The residue that gives this site its character is a proline. It sits in a target loop between a leucine and a glycine, with lysines just before it and an arginine just after. A binder therefore meets a greasy, rigid spot inside a positively charged neighbourhood. The target is a zinc-ribbon domain-containing protein from Phascolarctobacterium (the sequence may be one domain of it), and the binder is an antibody Fv. Every structure and every outcome below comes out of a computer, not a lab.

Target sequence: MYCRYCGQQLPDDSAFCSKCGKKVQHDGNIAAEPVKQAAPPAEKVEHCRLELVEIDSPWSLFGNTRNKFQAVTDDGQVIYQSEKFKVSGFSYDGPEEVSKKYRDLVEKAVLTLAVDGWKKLPGCRRRWFELDFERKIKD

Starting binder, heavy-chain then light-chain: VH: EVQLQESGPGLVKPGGSLSLSCAASGFTVYDYSMSWVRQTPERGLEWVAYIRRYSDVTYAPSTVKGRFTVSRDNAKNTLYLQMNSLTSEDTAVYYCAAEEPGFYGLFTYWGQGTLVTVSS VL: DIQMTQSPASLSASVGDRVTITCRASENIDDELAWYQQKPGKSPKLLVYNADNLYEGVPSRFSGSGSGTDFSLTISSLQPEDFATYYCQHAFNPPYTFGSGTKLEIK

Modelled complex:
């Protein structure tokens, strides 16, 4: 069976996803595995992930760090960077989702990547802003 | 109080062009992501133009890409939609809409709509 | 593009009834689903965002649920002002698309 949030393959008797920690629903509607048909050759895709990058940690009594969001392909190419911002030293998991500031930065990244053909993928994330994207490769 | 007011109704022949405006009050258009959404009885609601807050990033779906251009004039606090190469399929009520910060991808404020008719 | 399929297209109900309308996305959209209400001659109004959060000022008789591809809007006890057309809309990947609407009429 698969987690409907992150896609992690799980034992069929799982109560919780081992990757994202969300509760697994067991109803009669979940297929044991995807229906497979003879498919055309797989379309080539490229992948990137939005990540938080610490730029520096200037000495301070409050431990604030300077950061940016960037989108990085599987081969390490940076294809998007946000403006720089501070993250509070009291924010253990980084920027909080309820902050309009951080949410706005992530939305800008999503829309900018979408203009270039990148589609956000669904699923579980350890942190809410660690988004995955894919784009069809044109010959 | 937030208000959005579209320009009055328009009638244009196929192949023609029309520019719509949307005057905003109660907020600064530069501070909000702004959209145009159109509606017909047979096709329902369709998002047709978007401009990102604090930037010139725009988006348009393939149905209107290259024909519709969204812009804003911050001094006049006004959003615009330039529509070119119009066909009868573009006949609709056009709404101006704003995305309240924190409601990403949503249309939290709407104008009253303006009818655009494309016919011979 | 993500297609949003609403059902039913229309529904007749009486004041005080409990009604549920549904919306299905053509692909997984997590919980990024909104519901709008539109009365004749008026612009749409946001009711629900992120599948189950009520927008400010929306009466508590409205509730949303669902995730992934299957979503619903429930009105627990219809009031006269609730007879309208309801639209779902996803905010997952551009272009943001709407369902075709469910018209809720007085029986």
């Amino acid at each position: 069976m698969y987690c409907r949030y992150c896609g992690q393959q799980l034992p069929d008797d799982s109560a919780f996803c081992s990757k994202c920690g969300k509760k697994v629903q067991h109803d009669g509607n979940i297929a044991a595995e995807p229906v497979k048909q003879a498919a055309p050759p797989a379309e080539k895709v490229e992948h990137c992930r939005l990540e938080l990058v610490e730029i520096d940690s200037p000495w301070s009594l409050f431990g604030n760090t300077r950061n940016k969001f960037q989108a990085v392909t599987d081969d390490g190419q940076v294809i998007y960077q946000s403006e720089k911002f501070k993250v509070s030293g009291f924010s253990y998991d980084g920027p909080e989702e309820v902050s309009k500031k951080y949410r706005d930065l992530v939305e800008k990244a999503v829309l900018t990547l979408a203009v270039d053909g990148w589609k956000k993928l669904p699923g579980c994330r350890r942190r809410w802003f660690e988004l995955d994207f894919e784009r069809k490769i044109k010959d | 109080e937030v208000q959005l007011q579209e320009s009055g109704p328009g009638l244009v022949k196929p192949g023609g062009s029309l520019s719509l405006s949307c005057a905003a009050s109660g907020f600064t258009v530069y501070d909000y992501s702004m959209s145009w959404v159109r509606q017909t009885p047979e096709r329902g609601l369709e998002w047709v133009a978007y401009i990102r807050r604090y930037s010139d990033v725009t988006y348009a779906p393939s149905t209107v890409k290259g024909r519709f251009t969204v812009s804003r004039d911050n001094a006049k606090n006004t959003l615009y939609l330039q529509m070119n190469s119009l066909t009868s399929e573009d006949t609709a009520v056009y709404y101006c809409a704003a995305e309240e910060p924190g409601f990403y991808g949503l249309f939290t404020y709407w104008g009253q709509g303006t009818l655009v008719t494309v016919s011979s | 593009d993500i297609q949003m399929t609403q059902s039913p297209a229309s529904l007749s109900a009486s004041v005080g009834d409990r009604v549920t309308i549904t919306c299905r996305a053509s692909e997984n959209i997590d919980d990024e689903l909104a519901w709008y209400q539109q009365k004749p001659g008026k612009s749409p109004k946001l009711l629900v965002y992120n599948a189950d959060n009520l927008y400010e000022g929306v009466p508590s008789r409205f509730s949303g649920s669902g995730s992934g591809t299957d979503f619903s809007l429930t009105i627990s006890s219809l009031q006269p002002e609730d007879f309208a057309t309801y639209y779902c809309q996803h905010a997952f990947n551009p272009p943001y698309t709407f369902g075709s609407g469910t018209k809720l009429e007085i029986k």

Numbering runs sequentially along each chain. The proline is target P122, in the loop K119 to R125. Beside it lies a helical face with acids (D104, E107), K108 and greasy residues (L111, A114, V115). At the start, the light-chain covers the loop with N28, D30, E32, F92 and N93, while P94 touches A114. The heavy-chain covers the helices with Y50, R52, R53 and Y104.

### Trial 1: heavy-chain R53K, light-chain D30E

The R53K plus D30E form of the binder is predicted to grip the target more tightly than the start, so it becomes the current lead. In CDR-H2, K53 keeps the salt bridge to target D104 that R53 made. In CDR-L1, E30 still packs on P122 and bonds to the backbone of G123, and it adds a salt bridge with R125. The longer acid's extra reach is a likely contributor, though the two edits aren't separated.

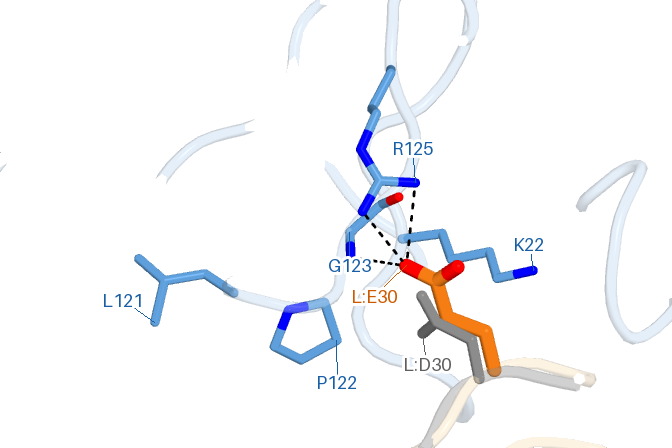
Close-up of light-chain D30E, old side chain gray, new one orange, and target residues in blue, including P122, G123 and R125. Only one of the repeated predictions is pictured each time, with dashes for its possible hydrogen bonds; a bond that most other predictions lack is treated as absent in the text.

### Trial 2: heavy-chain K53H, light-chain F92V

On this prediction, K53H with F92V would make binding weaker, and the current lead stays. K53 had its salt bridge with target D104; H53 hydrogen-bonds to S88 instead. F92, in CDR-L3, had packed on K120, L121 and P122, while V92 has only a marginal contact with K86. The whole binder sits differently on the target, so the loss can't be pinned on either edit.

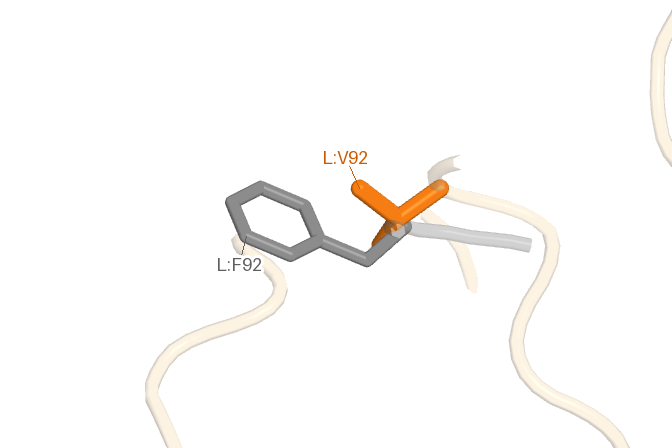
Close-up of light-chain F92V, with the old binder laid onto the new pose and no target residue close enough to be drawn.

### Trial 3: heavy-chain R52W

What R52W does, basically, is boost predicted binding, and it is carried forward into the current lead. In CDR-H2, R52 hydrogen-bonded to the backbone of target D104 and lay against K108 and L111. W52 gives up that hydrogen bond but packs on D104, E107, K108 and L111. This is a single edit, so the gain belongs to it; the likely reason is the broader surface tryptophan lays across the helix.

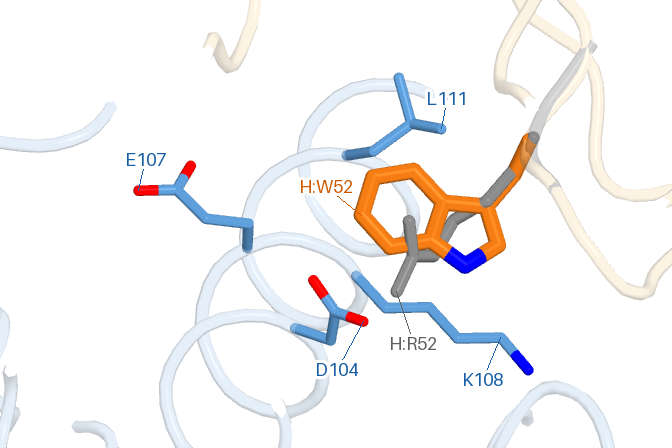
Close-up of heavy-chain R52W, with the old binder laid onto the new pose and target D104, E107, K108 and L111 drawn.

### Trial 4: heavy-chain Y50T, heavy-chain W52L

The variant with Y50T and W52L is annotated, by prediction, as affinity-lowering, so the current lead is unchanged. T50 loses the packing Y50 had on target L111. L52 still covers K108 and L111 but no longer reaches D104 or E107. Y59 also loses L111, K53 now packs on D104, and binder E99 ends up near E107, acid facing acid. Shrinking two neighbouring side chains probably thins the cover on the helix, but the shares of each are unknown.

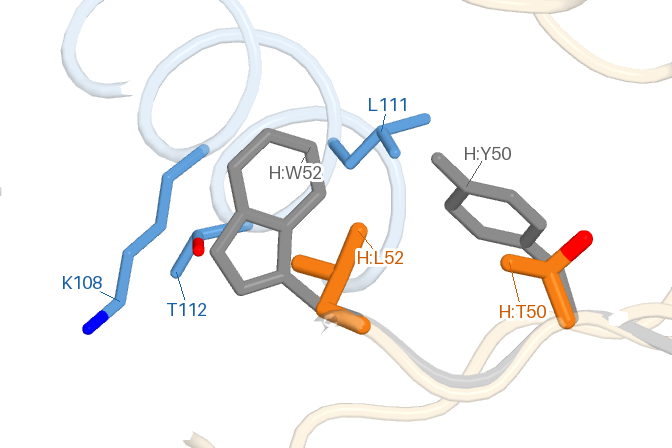
Close-up of heavy-chain W52L and Y50T, with the old binder laid onto the new pose and target K108, L111 and T112 drawn.

### Trial 5: heavy-chain W52M, light-chain N93W

Note re W52M with N93W: the pair is predicted to weaken affinity for the target, and the current lead holds. M52 keeps K108 and L111 but drops D104 and E107. In CDR-L3, W93 still packs on target K119 and K120, yet the hydrogen bond N93 made to the backbone of K120 is gone. Light-chain E27 gains a salt bridge with K119, while P94 loses a backbone hydrogen bond to that lysine. One plausible reason is that W93 can't replace the polar bond its predecessor made.

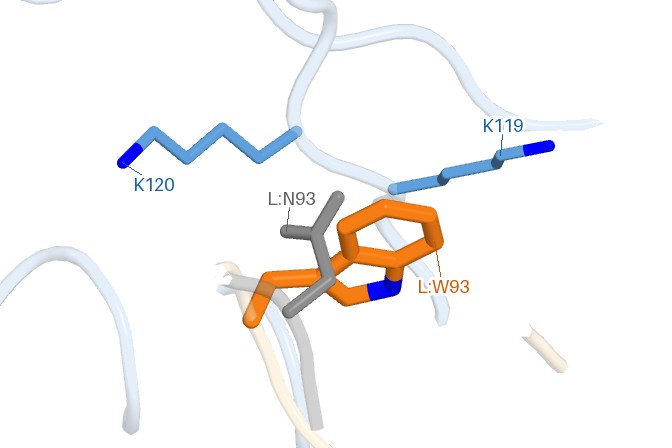
Close-up of light-chain N93W, with the old binder laid onto the new pose and target K119 and K120 drawn.

### Trial 6: heavy-chain D56Y, heavy-chain Y59Q

The D56Y plus Y59Q form is predicted to grip the target less tightly, so it is set aside. Position 56 has no steady contact with the target before or after. Y59, at the edge of CDR-H2, packed on target L111, A114 and V115; Q59 keeps only V115. A polar side chain is probably a poor match for that greasy patch, although D56Y could still matter in ways the contacts don't show.

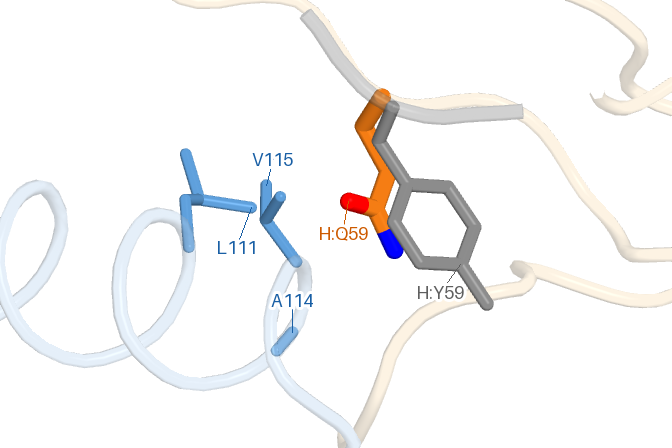
Close-up of heavy-chain Y59Q with target L111, A114 and V115 drawn.

### Trial 7: heavy-chain V57L, light-chain N93T

On this prediction, V57L with N93T would make binding stronger, and both edits join the current lead. V57 packed on target L111; L57 covers L111 and K108. T93 keeps the hydrogen bond to the backbone of K120 and the packing on K120, but lets go of K119. The pose shifts a little: light-chain E27 picks up a salt bridge with K119, and P94 loses its backbone hydrogen bond there. The larger greasy side chain at 57 may help, but nothing here isolates it from N93T.

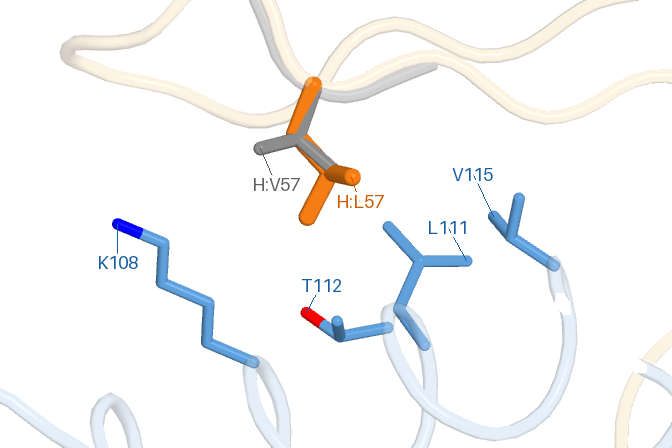
Close-up of heavy-chain V57L, with the old binder laid onto the new pose and target K108, L111, T112 and V115 drawn.

### Trial 8: light-chain F92R

What F92R does, basically, is reduce predicted binding, and the current lead stays put. F92 packs on target K120, L121 and P122. R92 still packs on K120 and adds a hydrogen bond to the backbone of L121, but it brings a positive charge up to K120 and R125. Light-chain E30 also loses its packing on P122. As a lone edit this one is clear about position 92, and the likely reason is like charges crowding together where an aromatic ring had been.

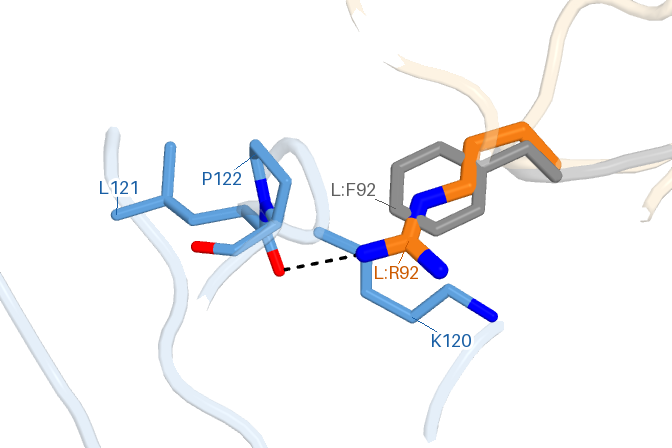
Close-up of light-chain F92R, with the old binder laid onto the new pose and target K120, L121 and P122 drawn.

### Trial 9: light-chain F92L, light-chain T93Y

The variant with F92L and T93Y is annotated, again by prediction, as affinity-lowering; the current lead is kept. L92 touches only K120, losing target L121 and P122. Y93 packs on K119 and K120 but no longer hydrogen-bonds to the K120 backbone. The salt bridges from light-chain E27 to K119 and from E32 to K120 disappear too. Losing the aromatic ring at 92 is a reasonable suspect, not a proven one.

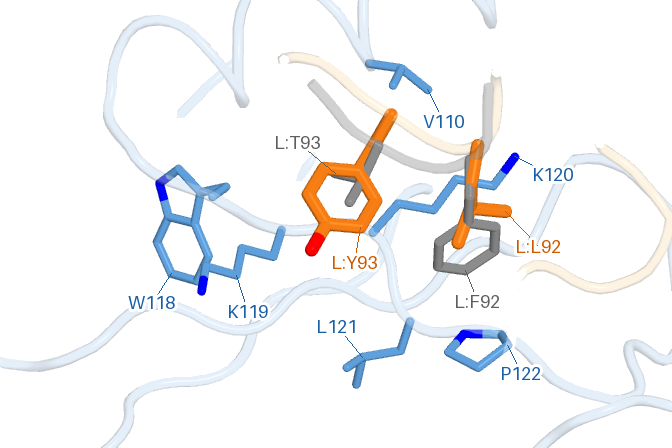
Close-up of light-chain F92L and T93Y with target residues including K119, K120, L121 and P122 drawn.

### Trial 10: heavy-chain Y50L, light-chain T93S

Note re Y50L with T93S: the pair is predicted to leave affinity for the target about as it is, so the current lead is not replaced. L50 packs on target L111 just as Y50 did. S93 keeps both the hydrogen bond to the K120 backbone and the packing on K120, and heavy-chain K53 now packs on D104. Both swaps probably pass because each preserves the kind of contact its position was making.

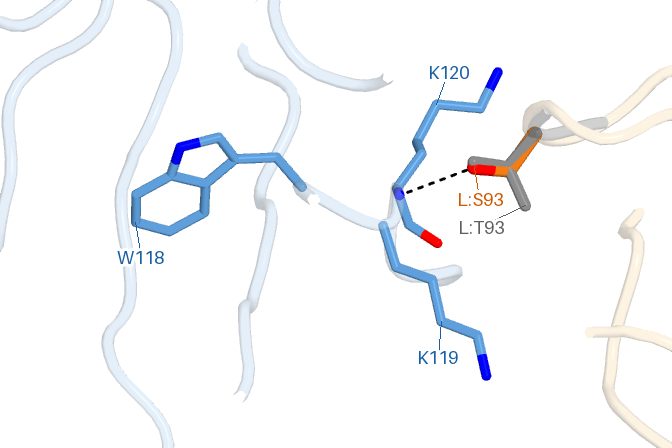
Close-up of light-chain T93S with target W118, K119 and K120 drawn.

### Trial 11: heavy-chain W52Y, light-chain F92G

The W52Y plus F92G form is predicted to grip the target far less tightly, and the current lead remains. Y52 gains a hydrogen bond to the backbone of target D104 and still packs on E107, K108 and L111. G92 has no side chain to offer and leaves K120, L121 and P122 uncovered. The pose shifts, and heavy-chain L57, Y59 and Y104 each lose a contact. The missing ring at 92 is the more obvious gap, but the edits came together.

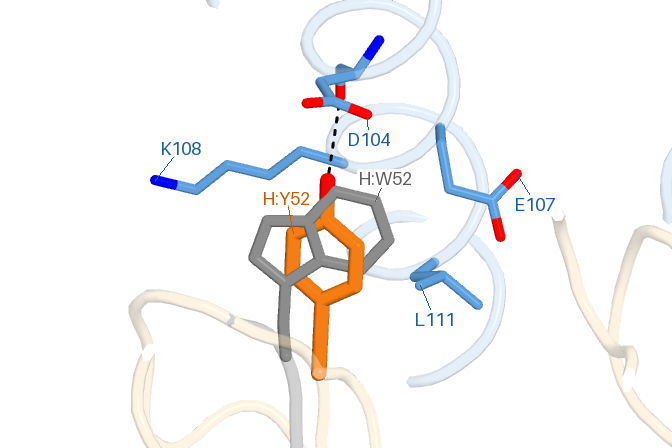
Close-up of heavy-chain W52Y with target D104, E107, K108 and L111 drawn.

### Trial 12: heavy-chain Y59V, light-chain F92Q

On this prediction, Y59V with F92Q would make binding weaker, so neither edit is kept. V59 holds on to target L111 but loses A114 and V115. Q92 hydrogen-bonds to the backbone of K120, yet all of F92's packing is gone. The pose shifts, and the light-chain salt bridges from E30 to R125 and E32 to K120 vanish. A polar bond probably doesn't make up for the lost greasy contact.

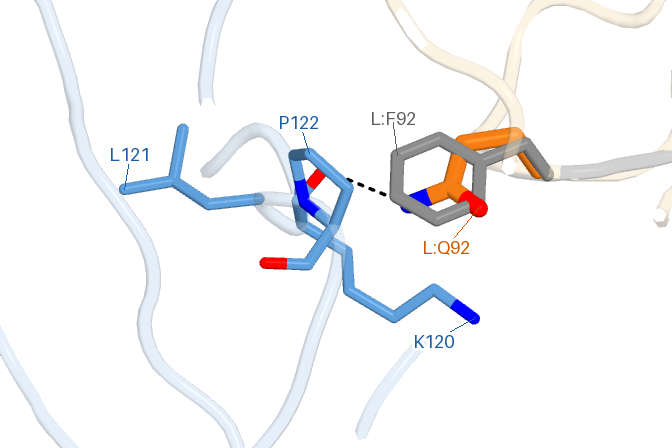
Close-up of light-chain F92Q, with the old binder laid onto the new pose and target K120, L121 and P122 drawn.

### Trial 13: heavy-chain Y104S, light-chain F92Q

What Y104S with F92Q does, basically, is reduce predicted binding; the current lead carries on. In CDR-H3, Y104 packs on target R103, D104 and E107 and hydrogen-bonds to D104. S104 reaches only E107. Q92 again swaps packing for a hydrogen bond to the K120 backbone. Both ends of the interface lose a ring, which likely hurts, but the split between them is unknown.

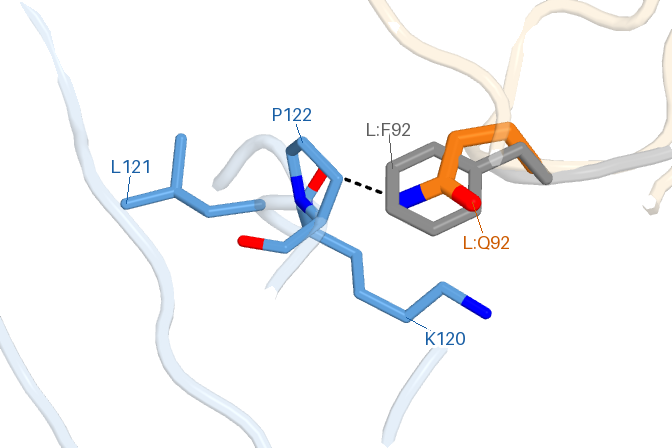
Close-up of light-chain F92Q with target K120, L121 and P122 drawn.

### Trial 14: light-chain F92L, light-chain P94N

The variant with F92L and P94N is annotated as strongly affinity-lowering in the prediction, and the current lead stays. F92 had its packing on target K120, L121 and P122, and P94 had A114. For the variant, the model doesn't settle on a trustworthy arrangement, so there are no new contacts to read and no sound way to explain the drop.

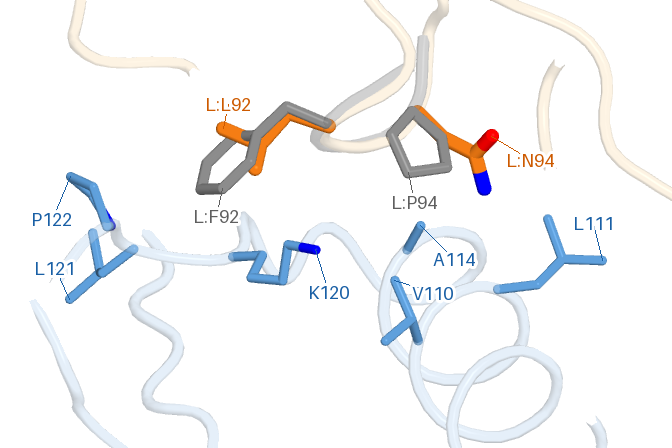
Close-up of light-chain F92L and P94N, with the variant laid onto the earlier design's pose and target residues including A114, K120, L121 and P122 drawn.

### Trial 15: heavy-chain Y104Q, light-chain T93G

Note re Y104Q with T93G: the pair is predicted to weaken affinity for the target, leaving the current lead in place. Q104 packs on target E107 only, losing R103 and D104. G93 hardly contacts K120 and can't make the side-chain hydrogen bond T93 made. The pose shifts, and heavy-chain K53 now sits near K100, positive beside positive. Lost side-chain contact at both positions is the likely theme.

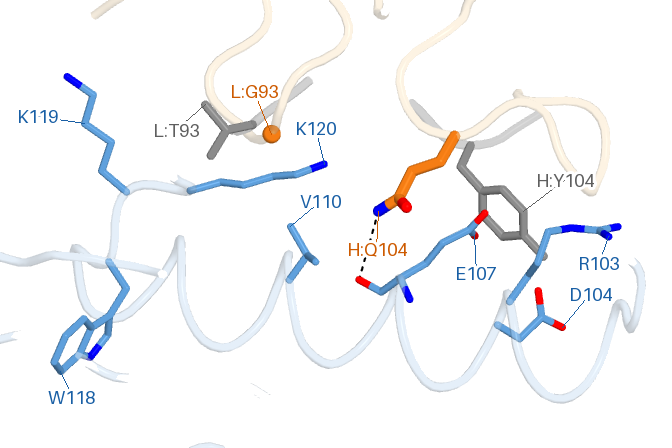
Close-up of heavy-chain Y104Q and light-chain T93G with target residues including R103, D104, E107 and K120 drawn.

### Trial 16: heavy-chain Y50S, light-chain E32Q

The Y50S plus E32Q form is predicted to grip the target about as tightly as the current lead, and does not replace it. S50 has no steady contact where Y50 packed on target L111. Q32 loses the salt bridge with K120 and only grazes R103. The contacts alone would suggest a loss, so they don't explain this result.

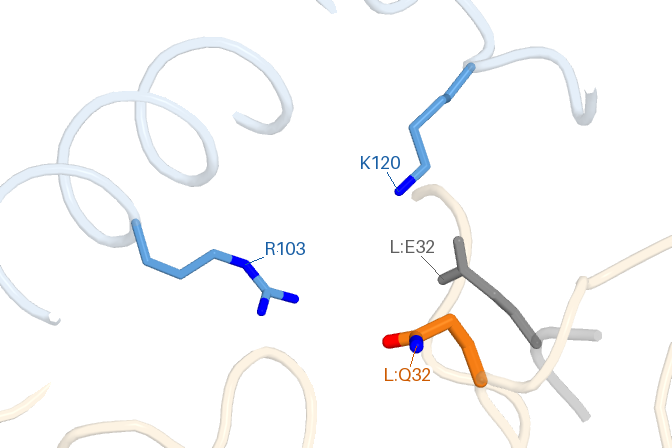
Close-up of light-chain E32Q with target R103 and K120 drawn.

### Where it ends up

The best design overall is the one from trial 7, carrying heavy-chain R52W, R53K and V57L with light-chain D30E and N93T. It is predicted to bind far better than the start.

Final binder, heavy-chain then light-chain: VH: EVQLQESGPGLVKPGGSLSLSCAASGFTVYDYSMSWVRQTPERGLEWVAYIWKYSDLTYAPSTVKGRFTVSRDNAKNTLYLQMNSLTSEDTAVYYCAAEEPGFYGLFTYWGQGTLVTVSS VL: DIQMTQSPASLSASVGDRVTITCRASENIEDELAWYQQKPGKSPKLLVYNADNLYEGVPSRFSGSGSGTDFSLTISSLQPEDFATYYCQHAFTPPYTFGSGTKLEIK

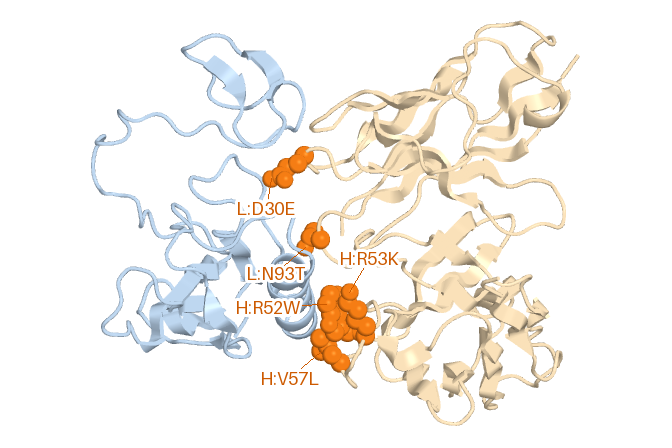
The whole final complex, target pale blue and binder pale orange, with side chains that differ from the start as orange spheres.

### What this target wants from a binder

The predictions favor an aromatic ring at light-chain 92, over target K120, L121 and P122. Arginine alone is worse there, and valine, leucine, glycine and glutamine all appear in losing pairs. Next door, position 93 favors a small side chain that hydrogen-bonds to the K120 backbone: threonine and serine look interchangeable, while tryptophan, tyrosine and glycine sit in losing pairs.

On the helices, heavy-chain 52 favors tryptophan. It beats arginine on its own, and leucine, methionine and tyrosine fare worse in company. Tyrosines at 59 and 104 look worth keeping, with the caveat that their replacements were always tested alongside another edit. Leucine at 57 arrives in a winning pair, so its own share is open. Position 50 seems forgiving: leucine and serine are both tolerated, and threonine loses only alongside W52L.

For charge, acids facing K119, K120 and R125 make sense, as does a lysine at heavy-chain 53 facing D104. Still, E32Q costs nothing visible in its pair, so not every salt bridge is essential. The main things to avoid are positive charge at light-chain 92 and trading the ring there for a small or polar side chain.